Mutating a minibinder against a DUF2170 protein

The target was a DUF2170 domain-containing protein from Xanthomonadales: MSPLTTTALYGLLAERYRNAPIAIELFEGAEPAINLTLHDFGEMEIQVAASGSQIFVSTVLAPADQVADRNGLNDACMRLNPLNPLSNLGLIQHEGKDTYIIFGELSASSSLDEVDEEIQVLAANTLDAAESLKPFFA

The starting design was an 80-residue minibinder: RKEELEIEKAFEEILSQNPDLRERLEELAEEVGMESIVKLAIKRLRKMFKRHGHENKEAMPEIVEEAFESLLEFLEKRKQ

Predicted structure:
Amino acid sequence: MSPLTTTALYGLLAERYRNAPIAIELFEGAEPAINLTLHDFGEMEIQVAASGSQIFVSTVLAPADQVADRNGLNDACMRLNPLNPLSNLGLIQHEGKDTYIIFGELSASSSLDEVDEEIQVLAANTLDAAESLKPFFA
Amino acid sequence: RKEELEIEKAFEEILSQNPDLRERLEELAEEVGMESIVKLAIKRLRKMFKRHGHENKEAMPEIVEEAFESLLEFLEKRKQ
């Protein structure tokens, strides 16, 4: 299969999720991105984008200013990442602020079924992480 | 259904190969208030085993042991 672009993926996902409790938006621009809102996951927002040979899927776990013990959380994340199927915890800058995310990467040649699986796994792993990592938050 | 029960049984046997290490880990986690981290790690190891359909059955005991030792080190540091 040809590598998926973000715009092509948007069309495929919009059709797949037509009757699902998932809202989908395409944000145009120099680097287009898809935003999914998962109504059954407490309005969890998942971003999806294709860039070159890869599809990136990500969601925010928490702003870093909500973390009481950043060194402890960072150490735990690094030890947990090797155990994490299809998802990893990371720290990025978002709108000038450190933000903890959970993210995954797929080949841009992945099937729509594989992309859907990654989205579902990411959603479940994010809920698990949010609950399990509570001892680190203020 | 029958296949899923066999996978779960096989995973529990793998966990049982390091009972002392698991007990130490769980006891220390309770002491420092981090039981949820150990539960998460076990949940993720179980998912890893189920996803690969027993392909890693021979390697899983070492993977579990290494993960538990890593978490034990983390928890010992928090006890300080």

The site was mostly helical. The binder's helix 3 ran from the target's L133, P135 and F136, past D128, to L83 and L86. Helix 4 met the target's L83 and the region around D75 and R79. Every structure and outcome here was computed, not measured. Each mutant was made from the best design so far and compared with it.

1. A67G+S70D ranked far worse, with no reliable binding pose. In helix 4, A67 had rested against the target's L83, and S70 had hydrogen-bonded to its R79. Glycine removes a methyl group and loosens helices, which may have outweighed any attraction between aspartate and arginine.

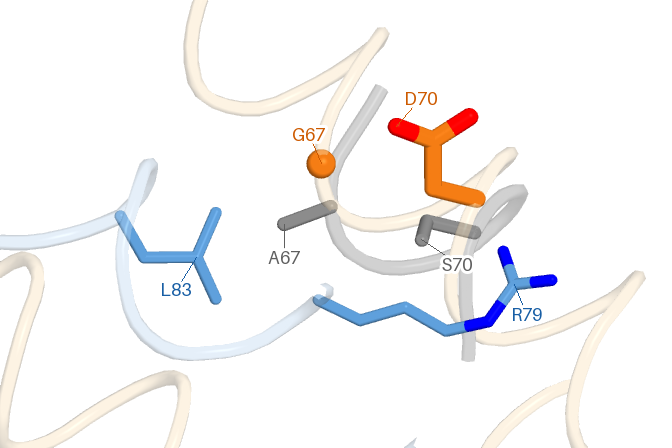
S70D and A67G beside the target's R79 and L83, with old side chains gray, new ones orange and target residues blue. Dashes in these pictures mark polar contacts in a single prediction; the discussion ignores those that don't recur across predictions.

2. G33A+R44K+L45W was predicted to impair binding severely, leaving the pose uncertain. R44 and L45 had both contacted the target's L83, while the loop residue G33 only grazed its P135. Tryptophan may have been too bulky, though it was not tested alone.

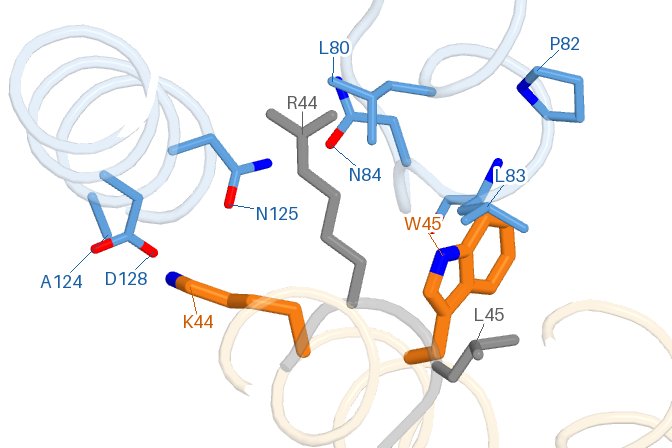
R44K and L45W, overlaid on the earlier pose, near the target's L83 and N84.

3. M34F+A67L came out far behind in the prediction, without a dependable placement. M34 had lain against the target's P135 and F136, and A67 against its L83. Both replacements were hydrophobic but larger, so crowding was a plausible cause.

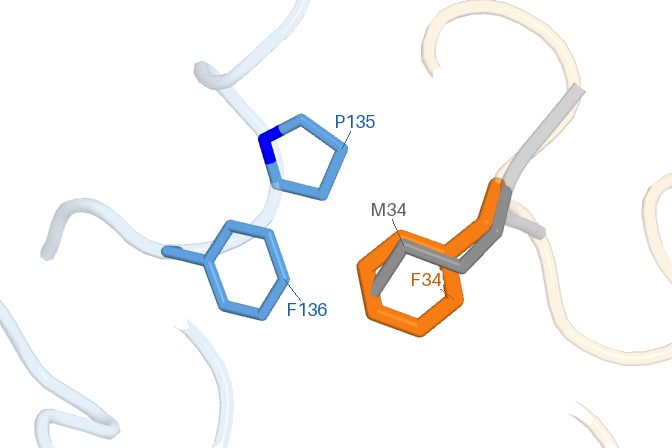
M34F beside the target's P135 and F136.

4. M48K+E69L was predicted to improve binding and became the best design so far. Like methionine, K48 lay along the target's L83, but its amine added a hydrogen bond to the backbone of P82. The binder's L40 gained contacts with the target's L80 and L133, and R44 also reached L80. Position 69 had no lasting contact before or after, although an indirect contribution remained possible.

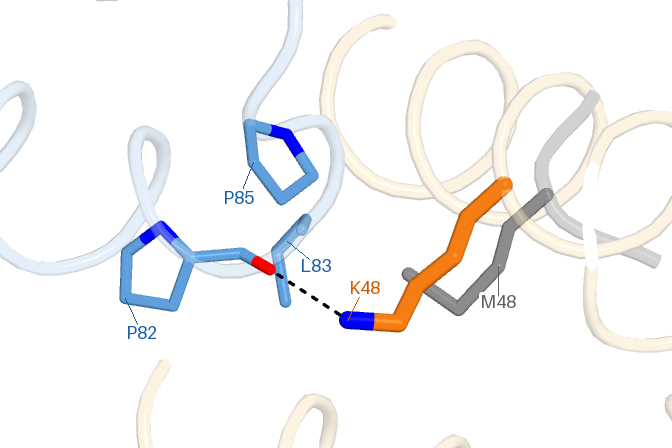
M48K near the target's P82, L83 and P85.

5. S36A+I37P+L40F+L45G ranked much worse, and no trustworthy pose emerged. S36 had hydrogen-bonded to the target's S132 backbone, I37 and L40 had covered its L133, and L45 had met its L83. Alanine lacks serine's hydroxyl, and proline and glycine probably destabilized helix 3.

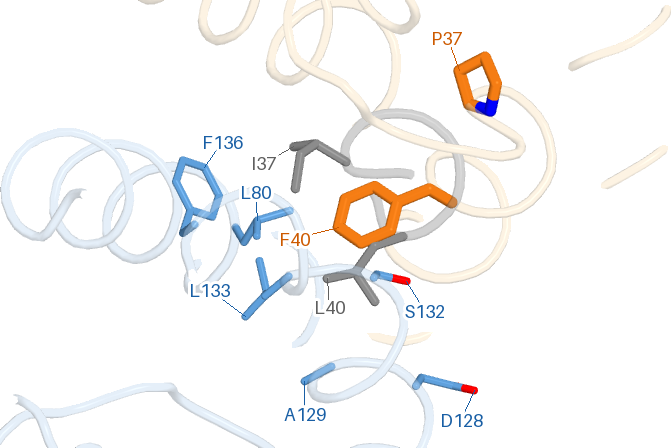
L40F and I37P, overlaid on the earlier pose, near the target's L80, L133 and F136.

6. S36W+I37A+L40E was predicted to weaken binding greatly, with no clear docking. The same stretch lost its hydrogen-bonding serine and much of the side chain that had faced the target's L133 and F136. Glutamate at 40 would also sit poorly between the target's leucines and acidic D128.

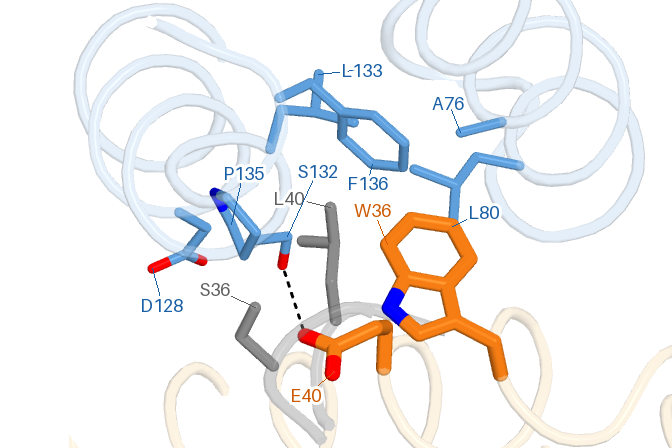
L40E and S36W near the target's L80, D128, S132 and L133.

7. I37S+K43R+L45F+F74E fell far behind in the prediction and found no convincing pose. K43R preserved the charge facing the target's D128, and L45F added bulk near its L83. I37 and F74 had both contacted the target's F136, so making them polar likely removed important hydrophobic packing.

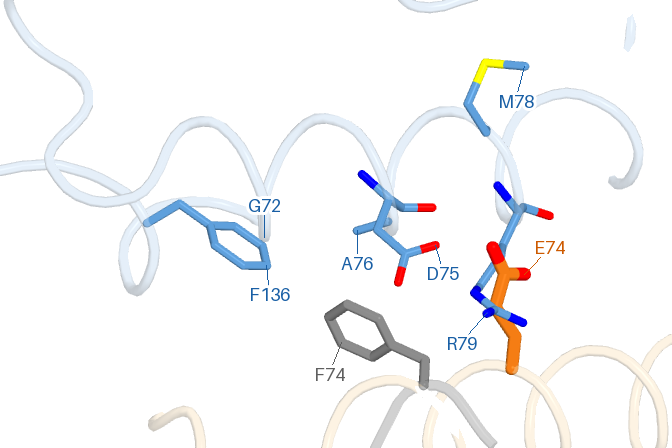
F74E, overlaid on the earlier pose, near the target's D75, A76, R79 and F136.

8. L40A+L45Y+R51A+E73D ranked far worse, its placement unresolved. The alanines cut back side chains that had reached the target's L80, L133 and L86, while tyrosine enlarged position 45 beside its L83. E73 had been only marginally involved. Lost packing and crowding could both have contributed.

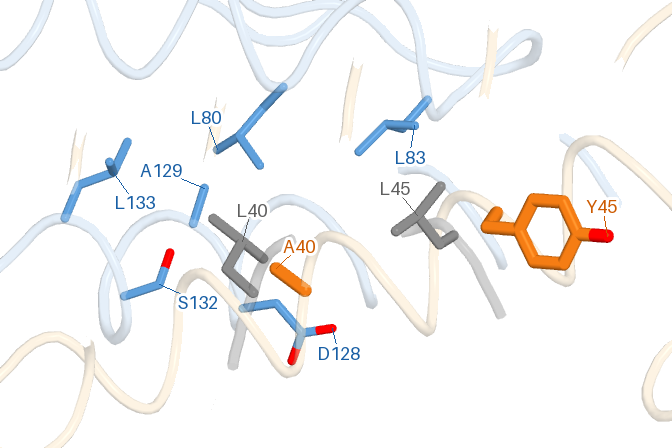
L40A and L45Y near the target's L80, L83 and L133.

9. M34L+R44Q was predicted to impair binding sharply, with no credible pose. M34 had contacted the target's P135 and F136, and R44 had hydrogen-bonded to the backbone of its L80, N84 and S87. Shorter, neutral glutamine could hardly reproduce that network, but the cause remained uncertain.

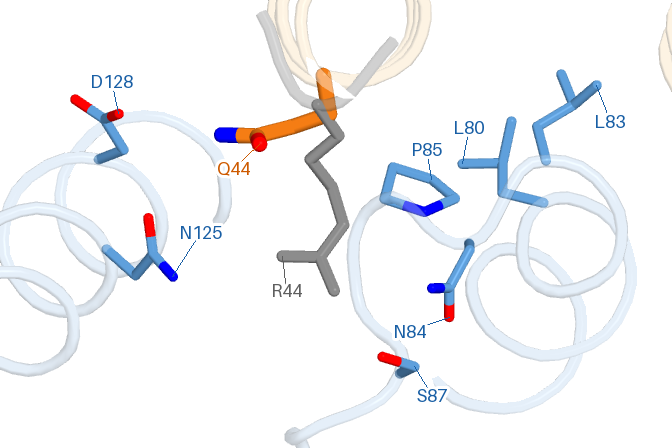
R44Q near the target's L80, N84, S87 and N125.

10. R44M+R51Y+A59Q+K77R came out far behind in the prediction. M44 kept contact with the target's L83 but lost arginine's backbone hydrogen bonds. Y51 left the target's L86, and R77 lacked lysine's salt bridge to its D75. Position 59 stayed off the interface, and the binder's L40 and L45 also lost contacts.

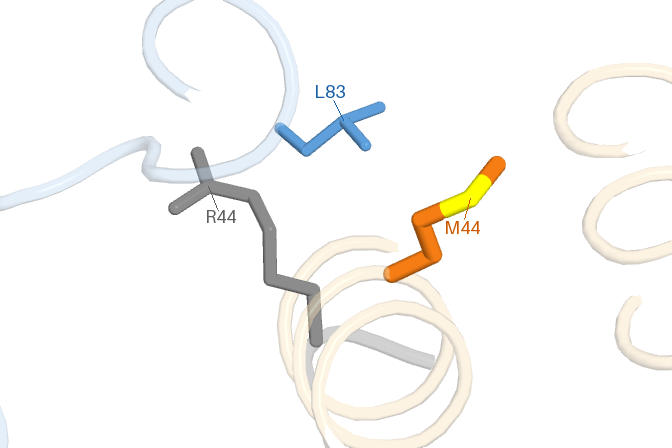
R44M beside the target's L83, with the old binder overlaid on the new pose.

11. K43A+A67W+S70Y+F74Y ranked much worse and yielded no reliable complex. Alanine removed the side chain that had formed a salt bridge with the target's D128. The other mutations enlarged helix 4 residues facing the target's L83 and R79, perhaps holding the helix away.

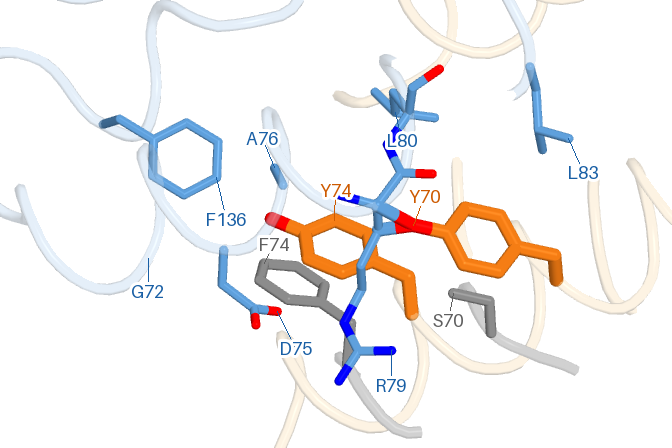
F74Y and S70Y near the target's D75, R79 and F136.

12. M34L+R44Q+R46K+I63L was predicted to strengthen binding and was carried forward. L34 kept methionine's contacts with the target's P135 and F136. Q44 traded arginine's backbone bonds for hydrogen bonds to the target's N84 and N125, partners well suited to an amide. The binder's K47 reached the target's P85 and R51 formed a salt bridge with its E117, although L40 lost L133. Only R46K+I63L separated this from mutant 9, so one or both made the difference. The contacts did not explain how, since K46 made none that lasted and L63 merely brushed the target's L83.

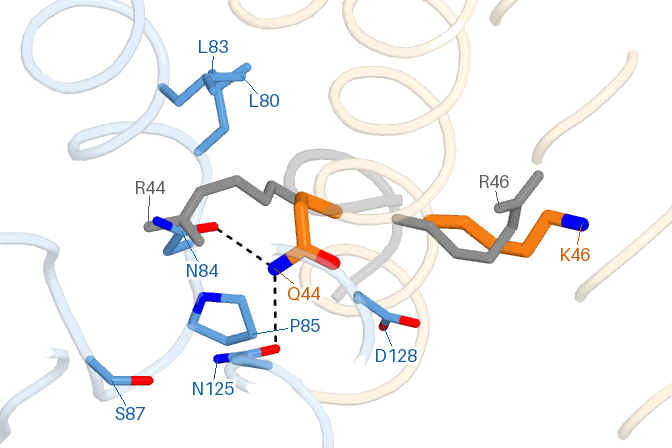
R44Q and R46K, with the target's L83, N84 and N125.

13. K39E+R51Y+R78E ranked far worse. Y51 gave up arginine's salt bridge to the target's E117 and its contacts with P85 and L86. E78 turned a salt bridge with the target's D69 into a pairing of like charges, while position 39 remained uninvolved. The result suggested that these acidic target residues preferred positive partners.

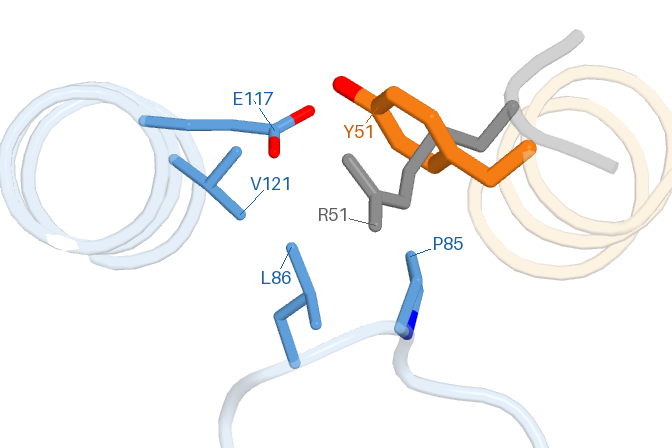
R51Y near the target's P85, L86 and E117.

14. K48Q+R51F+L63I+R78D was predicted to weaken binding greatly. Q48 hydrogen-bonded to the backbone of the target's P82 and L83, and F51 lay against its P85, L86 and V121. However, the salt bridges to the target's E117 and D69 disappeared, and the binder's L34, L45 and I63 lost contact. The new interactions apparently did not compensate.

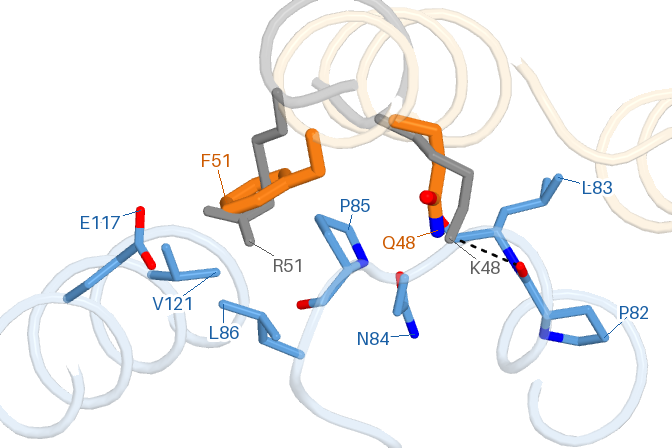
K48Q and R51F near the target's P82, P85, L86 and E117.

15. L45F+E73Y+F74L came out far behind in the prediction. None of the new side chains held a steady contact. Position 45 lost the target's L83, and leucine at 74 failed to replace the ring that had spanned its D75, A76, R79 and F136. Hydrophobicity alone seemed insufficient.

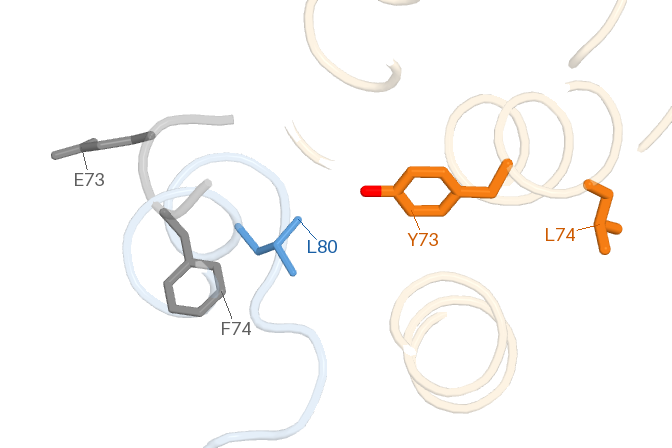
F74L and E73Y with the target's L80, the old binder overlaid on the new pose.

16. A41R+Q44M+E73N ranked far worse, with no dependable pose. A41 had sat at the edge of the target's L80 and L83, an unpromising place for a large charged residue. Methionine could not reproduce Q44's hydrogen bonds to the target's N84 and N125. E73 had only grazed its R79.

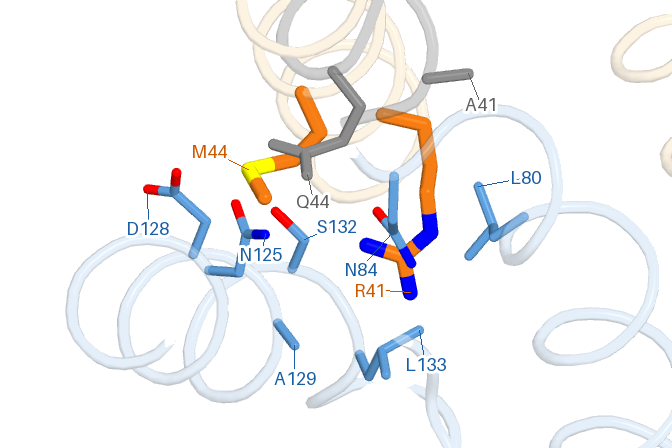
A41R and Q44M, overlaid on the earlier pose, near the target's L80, N84 and N125.

17. R1S+N18V+L45M was predicted to improve binding and became the best design so far. Positions 1 and 18 lay in loops without lasting target contacts. M45 kept leucine's contact with the target's L83, and its flexible chain may have fitted more easily. The binder's K48 regained its hydrogen bond to the target's P82 backbone, Q44 settled against N84, and F74 reached G72. No single mutation could be credited.

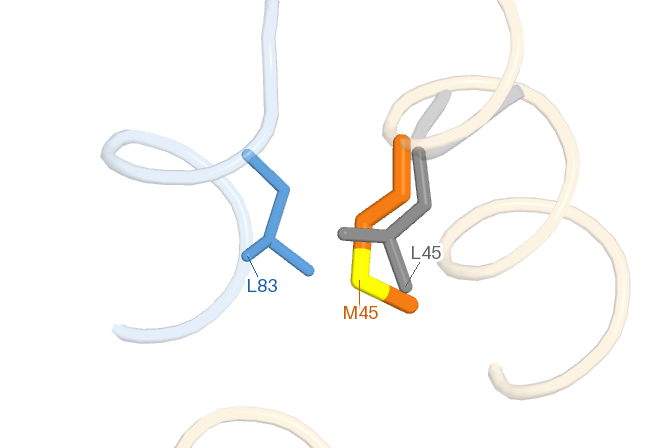
L45M beside the target's L83.

18. R24K+N56D+L72M ranked about the same and was not kept. These positions in helices 2 and 4 had no persistent target contact before or after, consistent with the unchanged outcome.

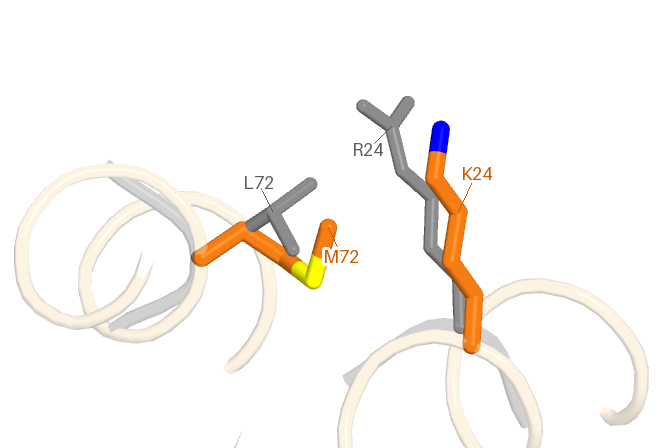
R24K and L72M, with no target residue close enough to be drawn.

19. I37V+F74N was predicted to impair binding severely, leaving no well-defined pose. I37 had contacted the target's L133 and F136, and F74 had extended from its G72 to F136. Shortening one and making the other small and polar probably uncovered their shared hydrophobic patch.

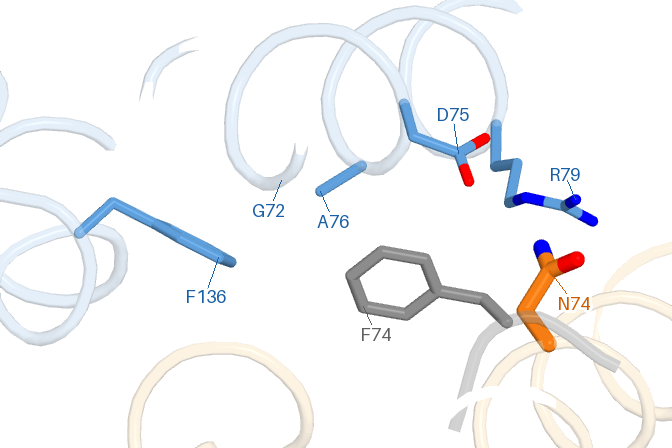
F74N, overlaid on the earlier pose, near the target's G72, A76, R79 and F136.

The overall best was mutant 17, which combined M48K+E69L, M34L+R44Q+R46K+I63L and R1S+N18V+L45M. It ranked far better than the start, with a confidently predicted interface: SKEELEIEKAFEEILSQVPDLRERLEELAEEVGLESIVKLAIKQMKKKFKRHGHENKEAMPELVEEAFLSLLEFLEKRKQ

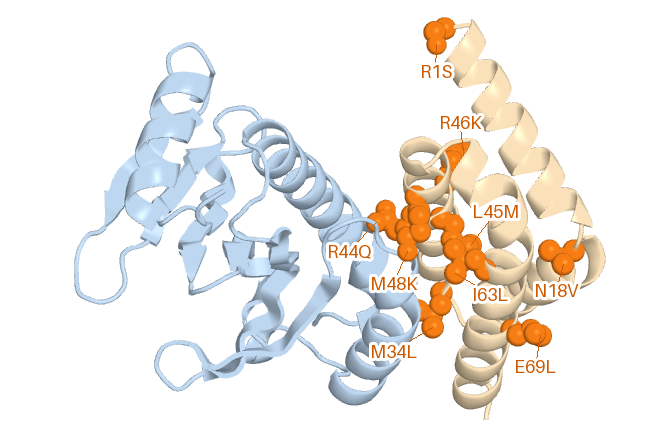
The final complex, with the target pale blue, the binder pale orange and side chains that differ from the start as orange spheres.

What did this target want? The predictions favored aliphatic side chains at binder positions 34, 37 and 40, and phenylalanine at 74, over the target surface around L133 and F136. Against the target's L83, they favored methionine or leucine at 45 and a small alanine at 67.

Polar partners surrounded this core: S36 for the target's S132, S70 for its R79, and K48 for its P82 backbone. Position 44 suited a hydrogen-bonding residue near the target's N84, with glutamine favored only when R46K+I63L accompanied it. Positive charges met the target's acids: K43 and K47 at D128, R51 at E117, K77 at D75 and R78 at D69.

The predictions disfavored mutants with aromatics at 45 or 51, larger residues at 41 or 67, methionine at 44, acids at 78, helix breakers at the interface, or any tested replacement of I37, L40 or F74. Because mutations always came in groups, these preferences remained inferences.